Scientist: How does a small protein grip a surface where greasy and aromatic side chains lie among lysines and arginines? That is the problem posed by this site on a nucleoside-diphosphate sugar epimerase from Thermotogales.

The target sequence is: MEKFDFFEYSPLYKQMMILQALSEGITSHSEISLKAGIVPSLVNKYLKSFLSDELVEKVEGKYKLTNKGLIKLNYLRLAYLSEISELYKSIEVKFQDVFLKLVGKKDICIYGAGVVGKILFRLIANKEKFNVIAFLDDDRNKVGTKIEGVPVLSLETNIQADALIVASFKNVDKMCEKALRKGFRNVYSVEFLGDKLKLVWRG

The starting minibinder is: SFIDKLAKFFSQFSDEELREIFKKFSTDVAMYLLLVFVYLLDKLDEEYPEDDPNNSPEVKRRRASLKQLIRVLEEVLGL

Predicted starting complex, target first:
Amino acid sequence: MEKFDFFEYSPLYKQMMILQALSEGITSHSEISLKAGIVPSLVNKYLKSFLSDELVEKVEGKYKLTNKGLIKLNYLRLAYLSEISELYKSIEVKFQDVFLKLVGKKDICIYGAGVVGKILFRLIANKEKFNVIAFLDDDRNKVGTKIEGVPVLSLETNIQADALIVASFKNVDKMCEKALRKGFRNVYSVEFLGDKLKLVWRG
Amino acid sequence: SFIDKLAKFFSQFSDEELREIFKKFSTDVAMYLLLVFVYLLDKLDEEYPEDDPNNSPEVKRRRASLKQLIRVLEEVLGL
């Protein structure tokens, strides 16, 4: 895979979205424009190209996808999936900031025992340099359980960790403040910058 | 944004199609996508609370799509 044609040069993405709308039974350029989120002049440009390439036909003023058009749509879907696979081939690039900010921090707590915490555990705990010693959670029903052999504890616990990651995209400020009040140090929250996960130091 | 385009792309597929697509990705890629979709849903819920009677049909459809993507990924990943 040489370049990210769908992500950088979105003409293929726009073509795919127009053909997708047709495959769903939408038959007018104005409805295509609305559904695909593409301005009408650009939709008209692509439809003229599709007519010339026999991907689309116009019957009684209505656009319809031909069999050749369906084949093209399926090709674009596969090409986009191939680009997605190549784009995310190395997950370490997407989490490089996380690993850099955890350098020198061996014993990690994950505050949040939900889906976000479980994913971060699997991504971080697979690295020999880091040891997730506990999940922390405010939900009394989760405290006292284990996730893949790691205990889930109350935030009230007296546990020593080199860093704490707030594994949530909701209530982040409140969770960070609570962890800091309890004396945890190197408290990080998480956020996306573009397609990369970042740790934000909170104290 | 870039991750919004990812969610929009995957929203065109049925549950069965999504299962087949996600099973072909590495576990790490599938986990990354799950994290992205959870992030997007949480941001959508922050801006447009689910119980707001003024939510547009577009917001409701986007929420339903993100919930679908998350549900299928959790199933594929065994979460």
């Amino acid at each position: 895979m040489e370049k990210f044609d769908f992500f950088e040069y979105s003409p293929l993405y726009k073509q795919m979205m127009i053909l997708q709308a047709l495959s769903e039974g939408i038959t007018s350029h104005s409805e295509i424009s609305l559904k695909a989120g593409i301005v009408p002049s650009l939709v008209n440009k692509y439809l003229k190209s599709f007519l010339s390439d026999e991907l689309v036909e116009k019957v009684e003023g209505k656009y319809k996808l031909t069999n050749k058009g369906l084949i093209k749509l399926n090709y674009l879907r596969l090409a986009y999936l191939s680009e997605i696979s190549e784009l995310y081939k190395s997950i370490e690039v997407k989490f490089q900031d996380v690993f850099l900010k955890l350098v020198g921090k061996k014993d990690i707590c994950i505050y949040g025992a939900g889906v976000v915490g479980k994913i971060l555990f699997r991504l971080i705990a697979n690295k020999e340099k880091f040891n997730v010693i506990a999940f922390l959670d405010d939900d009394r029903n989760k405290v006292g359980t284990k996730i893949e052999g790691v205990p889930v504890l109350s935030l009230e616990t007296n546990i020593q960790a080199d860093a704490l990651i707030v594994a949530s995209f909701k209530n982040v400020d409140k969770m960070c403040e609570k962890a800091l009040r309890k004396g945890f140090r190197n408290v990080y929250s998480v956020e996306f910058l573009g397609d990369k996960l970042k740790l934000v130091w909170r104290g | 944004s870039f991750i919004d385009k990812l969610a929009k792309f995957f929203s065109q597929f049925s549950d069965e199609e999504l299962r087949e697509i996600f099973k072909k990705f590495s576990t790490d890629v599938a986990m990354y996508l799950l994290l992205v979709f959870v992030y997007l849903l949480d941001k959508l819920d922050e801006e447009y609370p689910e119980d707001d009677p003024n939510n547009s049909p577009e917001v409701k459809r986007r929420r339903a799509s993100l919930k679908q993507l998350i549900r299928v990924l959790e199933e594929v990943l065994g979460l």

Colleague: It has to cover the greasy parts while leaving the charges water or partners. All the structures and binding outcomes we discuss are computed, not measured.

Scientist: The first round swaps the binder's phenylalanine 9 to tyrosine, phenylalanine 13 to methionine and aspartate 42 to serine. The old side chains respectively touch the target's patch around Tyr80, rest against its Arg77 and pair with its Lys170. These swaps would impair recognition. True?

Colleague: Not true; predicted recognition stays steady, and the starting design stays. Binder Tyr9 moves toward target Phe7, binder Met13 takes up target Tyr80, and the serine makes no salt bridge. The rearranged packing may offset that loss.

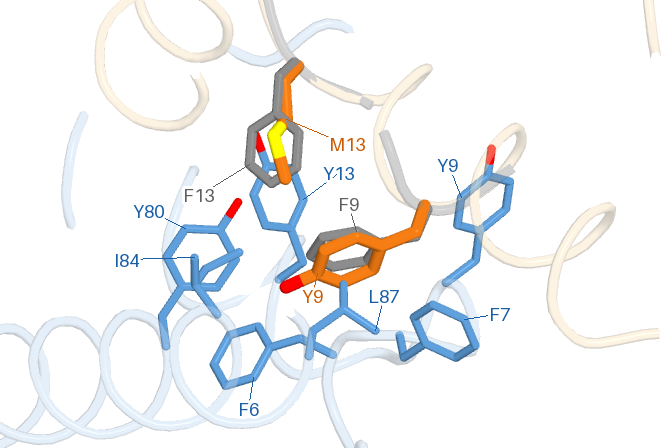
Phenylalanine 9 to tyrosine and phenylalanine 13 to methionine, with old side chains gray, new ones orange and target residues, including Phe7 and Tyr80, blue. In every panel, a dashed line is a polar contact in that particular model; the text goes by what most predictions agree on, which may be fewer bonds.

Scientist: Take phenylalanine 10 to leucine, tyrosine 32 to serine and aspartate 45 to arginine. The phenylalanine touches target Leu81 and Ile84, the tyrosine sits among aromatic rings and hydrogen-bonds to target Asp195's backbone, and the aspartate pairs with target Lys170. Should we expect improvement?

Colleague: No, expect a steep decline. The binder shifts, its Leu10 and Arg45 find no steady partners, and its Ser32 retains only target Phe95. Lost ring packing and the loss of both salt bridges to target Lys170 probably contribute.

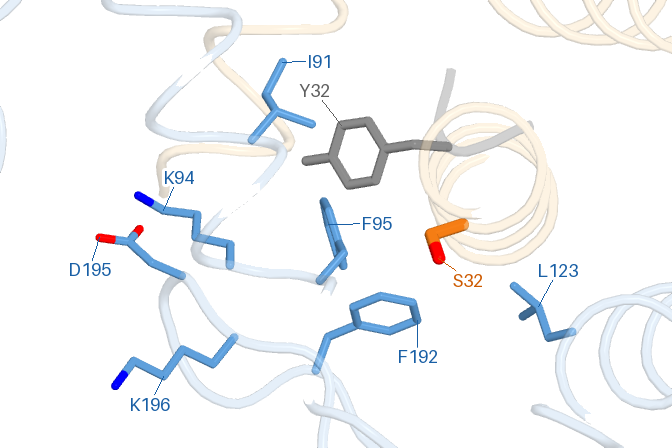
Tyrosine 32 to serine, near target Ile91, Phe95 and Asp195.

Scientist: Is binding worse or better with isoleucine 3 to leucine, serine 26 to proline and leucine 33 to phenylalanine? Only the isoleucine has steady contacts, with target Phe192 and Asp195.

Colleague: Better, by prediction, and all three carry forward. Binder Leu3 adds target Gly194, and binder Phe33 reaches target Tyr88. The extra packing may help, and the proline may stiffen its loop, but their effects cannot be separated.

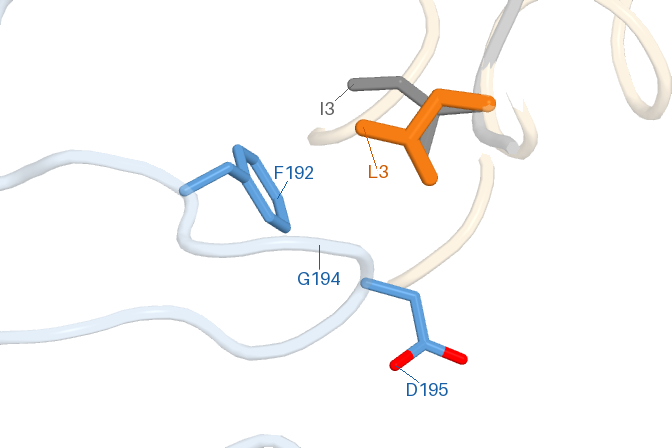
Isoleucine 3 to leucine, beside target Phe192, Gly194 and Asp195.

Scientist: Next come leucine 3 to proline, phenylalanine 9 to valine and valine 38 to threonine. The leucine lies against target Phe192, the phenylalanine covers target Met16, Tyr80, Leu81 and Ile84, and the valine grazes target Val115. Positive, negative or null for affinity?

Colleague: Negative, most likely, in the prediction. Binder Pro3 loses contact, and binder Val9 keeps only target Tyr80. Valine seems too small for that patch, and proline may disturb the first helix.

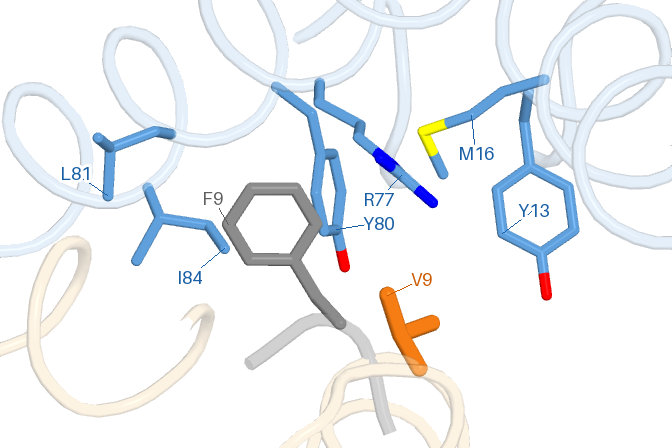
Phenylalanine 9 to valine, near target Met16, Tyr80 and Ile84.

Scientist: Consider lysine 8 to glutamine, glutamine 12 to alanine and phenylalanine 13 to leucine. The lysine hydrogen-bonds to the target backbone at Lys35 and Ala36, while the others meet target Arg77. Is this variant predicted to beat the best design so far?

Colleague: No, it is predicted to be much worse. All three positions lose steady contact. Releasing target Arg77, including its hydrogen bond with binder Gln12, plausibly loosens this edge.

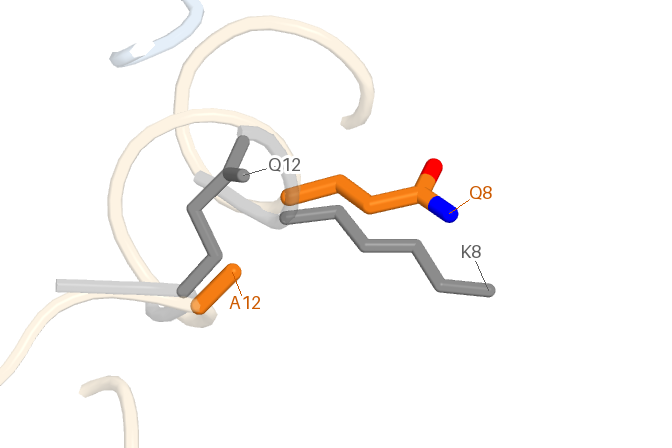
Glutamine 12 to alanine and lysine 8 to glutamine, with the old binder overlaid on the new pose.

Scientist: What about leucine 3 to isoleucine, tyrosine 32 to proline and valine 36 to asparagine? The leucine and valine touch target Phe192, and the tyrosine nestles against target Tyr88 and Phe95. Is that neutral for binding?

Colleague: No, it is modelled as severely detrimental, with no reliable placement of the binder. Proline probably disrupts the third helix, while asparagine puts a polar amide against a greasy ring.

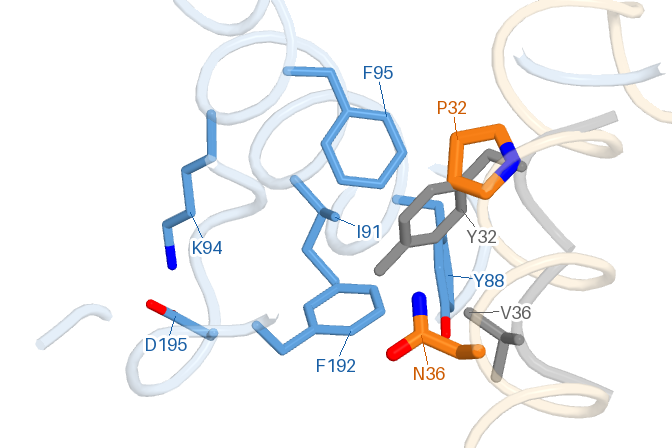
Tyrosine 32 to proline and valine 36 to asparagine, with target Tyr88, Phe95 and Phe192.

Scientist: Now leucine 3 to lysine, glutamine 12 to glutamate and leucine 34 to tryptophan. The originals contact target Phe192, Arg77 and Ile119, respectively. Recognition would suffer. True?

Colleague: True, predicted recognition suffers badly. Binder Glu12 leaves target Arg77 for Met17, despite its complementary charge. The lysine gains a hydrogen bond to the target backbone and the tryptophan adds target Val116, so extra contacts apparently cannot compensate.

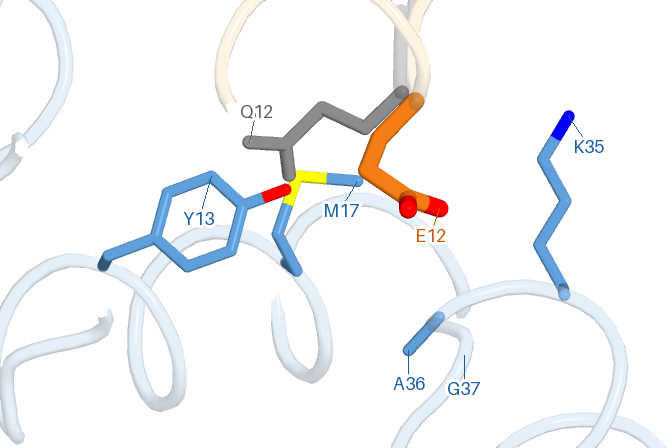
Glutamine 12 to glutamate, near target Tyr13, Met17 and Lys35.

Scientist: Suppose we introduce aspartate 42 to tyrosine, lysine 43 to asparagine and aspartate 45 to alanine. Both aspartates pair with target Lys170, and the lysine brushes target Phe169. Should the binder improve?

Colleague: No, expect a decline. Binder Tyr42 hydrogen-bonds to target Phe169's backbone, but both salt bridges vanish. Since serine was tolerated at binder position 42, keeping the acid at 45 may be enough.

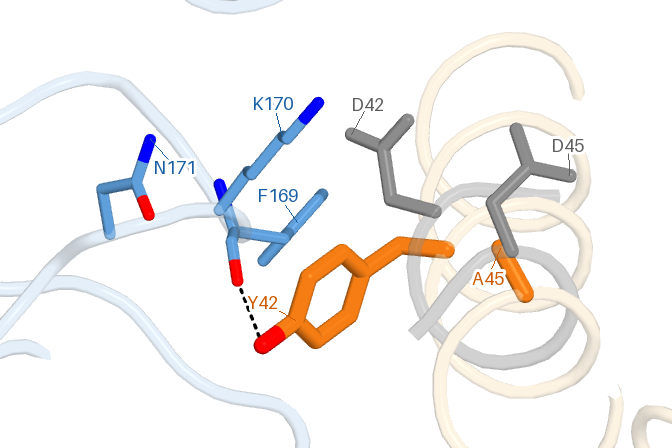
Aspartate 42 to tyrosine and aspartate 45 to alanine, beside target Phe169 and Lys170.

Scientist: This round has isoleucine 21 to tyrosine, leucine 35 to phenylalanine and arginine 61 to glutamine. The isoleucine touches target Leu81, the leucine sits among target Phe95, Ile119 and Phe192, and the arginine lies near target Lys35. Worse or better?

Colleague: Neither; computed binding is about unchanged, so none is kept. Both new rings occupy much the same patches, suggesting room for larger groups. Removing the like-charge pairing brings no evident gain in this combination.

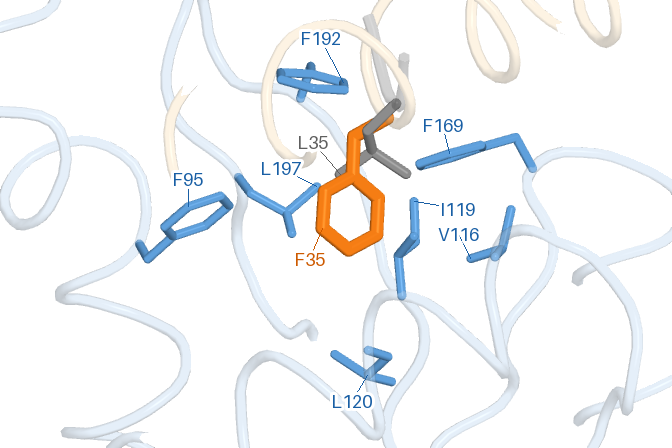
Leucine 35 to phenylalanine, among target Phe95, Ile119, Leu120 and Phe192.

Scientist: Rate phenylalanine 2 to histidine, tyrosine 32 to aspartate and glutamate 74 to leucine for affinity. The phenylalanine meets target Phe6 and Phe7, the tyrosine spans target Tyr88 and Asp195, and the glutamate skims target Val115.

Colleague: Strongly negative is the prediction, and no dependable bound arrangement emerges. A likely cause is putting an acid where a ring lay, among greasy residues and near target Asp195, though the other swaps may contribute.

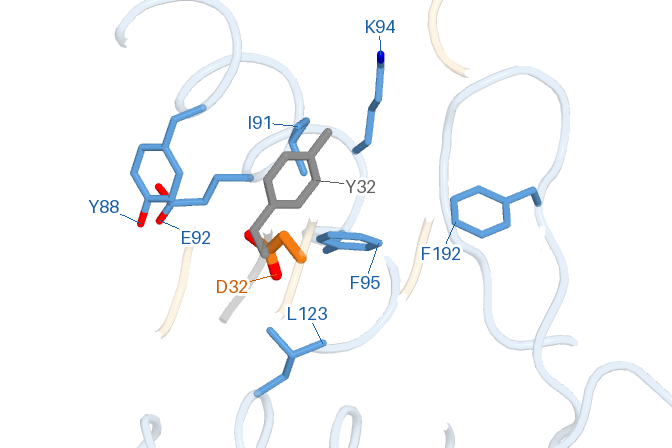
Tyrosine 32 to aspartate, with target Tyr88, Ile91 and Phe95.

Scientist: Take serine 1 to threonine, lysine 5 to glycine and phenylalanine 33 to arginine. The serine has no steady partner, the lysine touches target Glu8 and Tyr13, and the phenylalanine meets target Tyr88. Is this the better binder?

Colleague: No, it is predicted to be worse. The binder shifts, its Thr1 and Gly5 hold nothing, and its Arg33 only grazes target Phe7. Glycine may loosen the helix, while arginine seems a poor substitute for the ring.

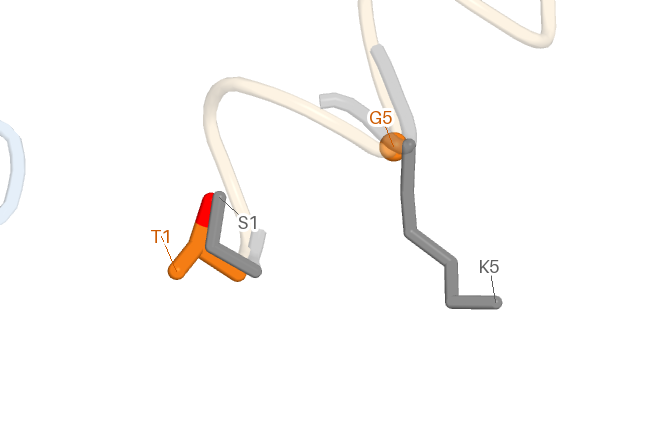
Lysine 5 to glycine and serine 1 to threonine, with the old binder overlaid on the new pose.

Scientist: Are phenylalanine 10 to glycine, glutamine 12 to alanine and glutamate 74 to glutamine neutral together? The originals touch target Ile84, Arg77 and, faintly, Val115.

Colleague: No, they are expected to be detrimental. In a shifted pose, binder Ala12 hydrogen-bonds to target Arg77 through its backbone, but binder Gly10 has no steady contact. Lost packing and a floppier helix could explain the decline.

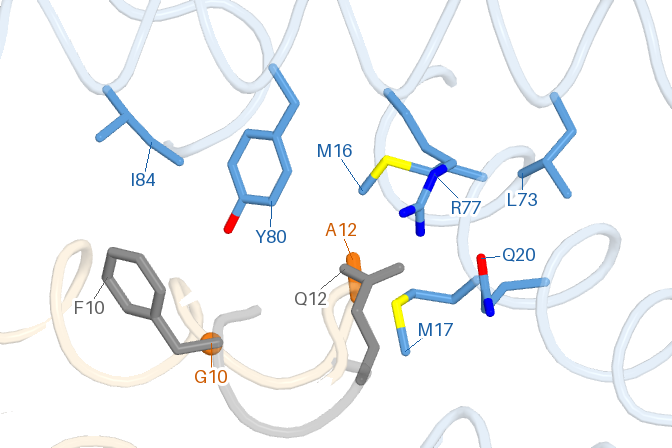
Glutamine 12 to alanine and phenylalanine 10 to glycine, near target Arg77, Tyr80 and Ile84.

Scientist: Now lysine 5 to arginine, leucine 34 to alanine and leucine 69 to glutamine. The lysine touches target Glu8 and Tyr13, binder Leu34 meets target Val115 and Ile119, and binder Leu69 has no steady target contact. Recognition would be impaired. True?

Colleague: Not true; predicted recognition improves, making this the best design so far. Binder Arg5 hydrogen-bonds to target Phe7's backbone and lies against target Tyr9 and Tyr13. Its flat, hydrogen-donating tip plausibly suits that spot. The alanine and glutamine make little or no contact, but may help indirectly.

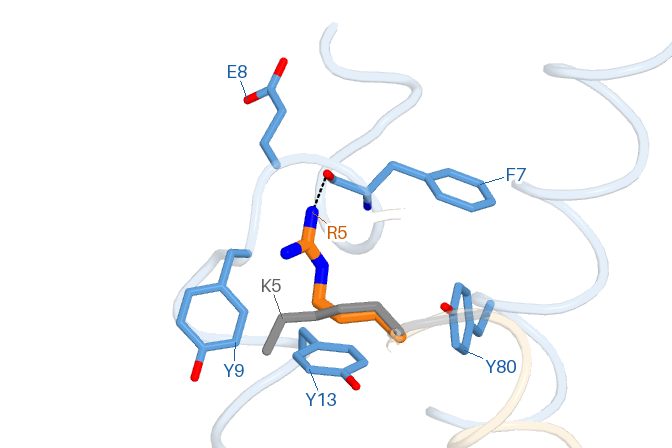
Lysine 5 to arginine, beside target Phe7, Tyr9 and Tyr13.

Scientist: Should we expect improvement from lysine 8 to asparagine, valine 29 to isoleucine and methionine 31 to glutamate? The lysine contacts target Met17 and Lys35, the valine target Tyr88 and Ile91, and the methionine target Ile119, Arg122 and Leu123.

Colleague: No, expect no meaningful change, so these are left behind. Binder Glu31 forms a salt bridge with target Arg122, perhaps balancing contacts lost at all three positions.

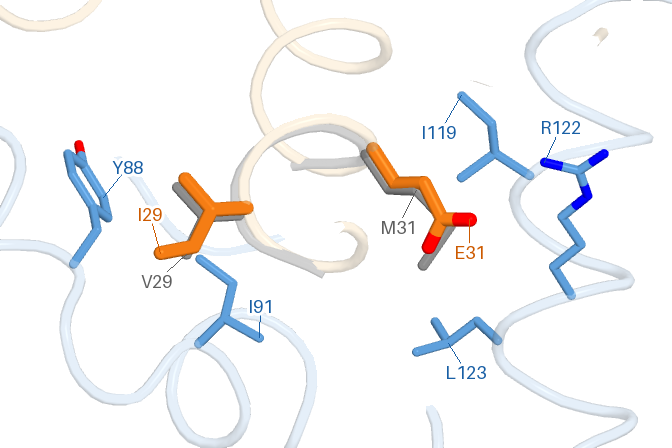
Methionine 31 to glutamate and valine 29 to isoleucine, near target Tyr88, Ile119 and Arg122.

Scientist: Consider arginine 5 to alanine, phenylalanine 9 to leucine and leucine 79 to glycine. The arginine holds target Phe7's backbone, the phenylalanine covers the target's Tyr80 patch, and the leucine touches target Lys118, Ile119 and Arg122. Worse or better?

Colleague: Much worse, by prediction. Binder Ala5 and Gly79 lose their contacts, and binder Leu9 no longer reaches target Ile84. Losses across separate patches probably add up.

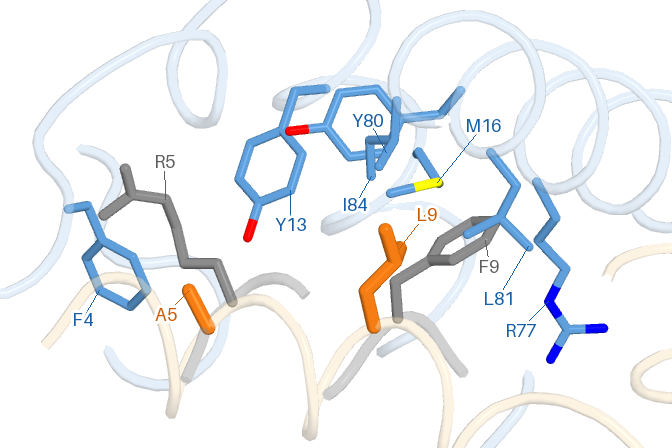
Phenylalanine 9 to leucine and arginine 5 to alanine, near target Tyr13, Tyr80 and Ile84.

Scientist: Which design comes out best overall?

Colleague: The predicted best combines isoleucine 3 to leucine, lysine 5 to arginine, serine 26 to proline, leucine 33 to phenylalanine, leucine 34 to alanine and leucine 69 to glutamine. Its interface is modelled with confidence.

Its sequence is: SFLDRLAKFFSQFSDEELREIFKKFPTDVAMYFALVFVYLLDKLDEEYPEDDPNNSPEVKRRRASLKQQIRVLEEVLGL

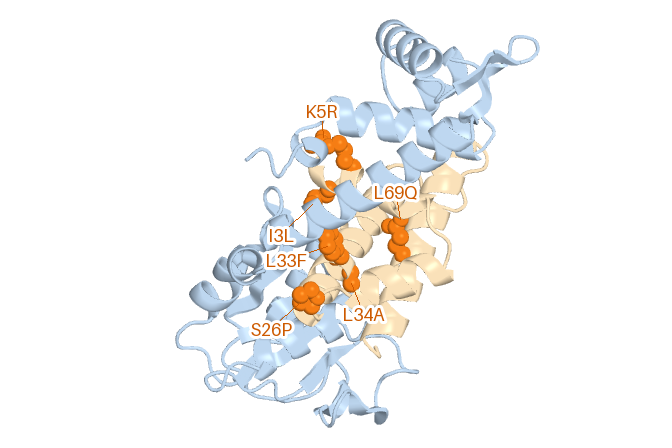
The final complex, with the target pale blue, the binder pale orange and side chains that differ from the start as orange spheres.

Scientist: So what does this target want from a binder?

Colleague: Because the swaps come in groups, single-position lessons are inferences. The predictions favor a broad hydrophobic face on the binder's first and third helices. That means rings at 9 and 10 near target Ile84, tyrosine at 32 for packing and a backbone hydrogen bond, phenylalanine at 33 against target Tyr88, and large greasy residues at 3 and 35 against target Phe192.

Around that face, they favor binder Arg5 by target Phe7, binder Gln12 by target Arg77, binder Asp45 by target Lys170 and binder Leu79 by target Ile119. Binder positions 21, 29 and 31 look more tolerant, and 34 can be small. The predictions disfavor shrinking the central rings, putting proline or glycine in the contact helices, and leaving target Lys170 without an acidic partner.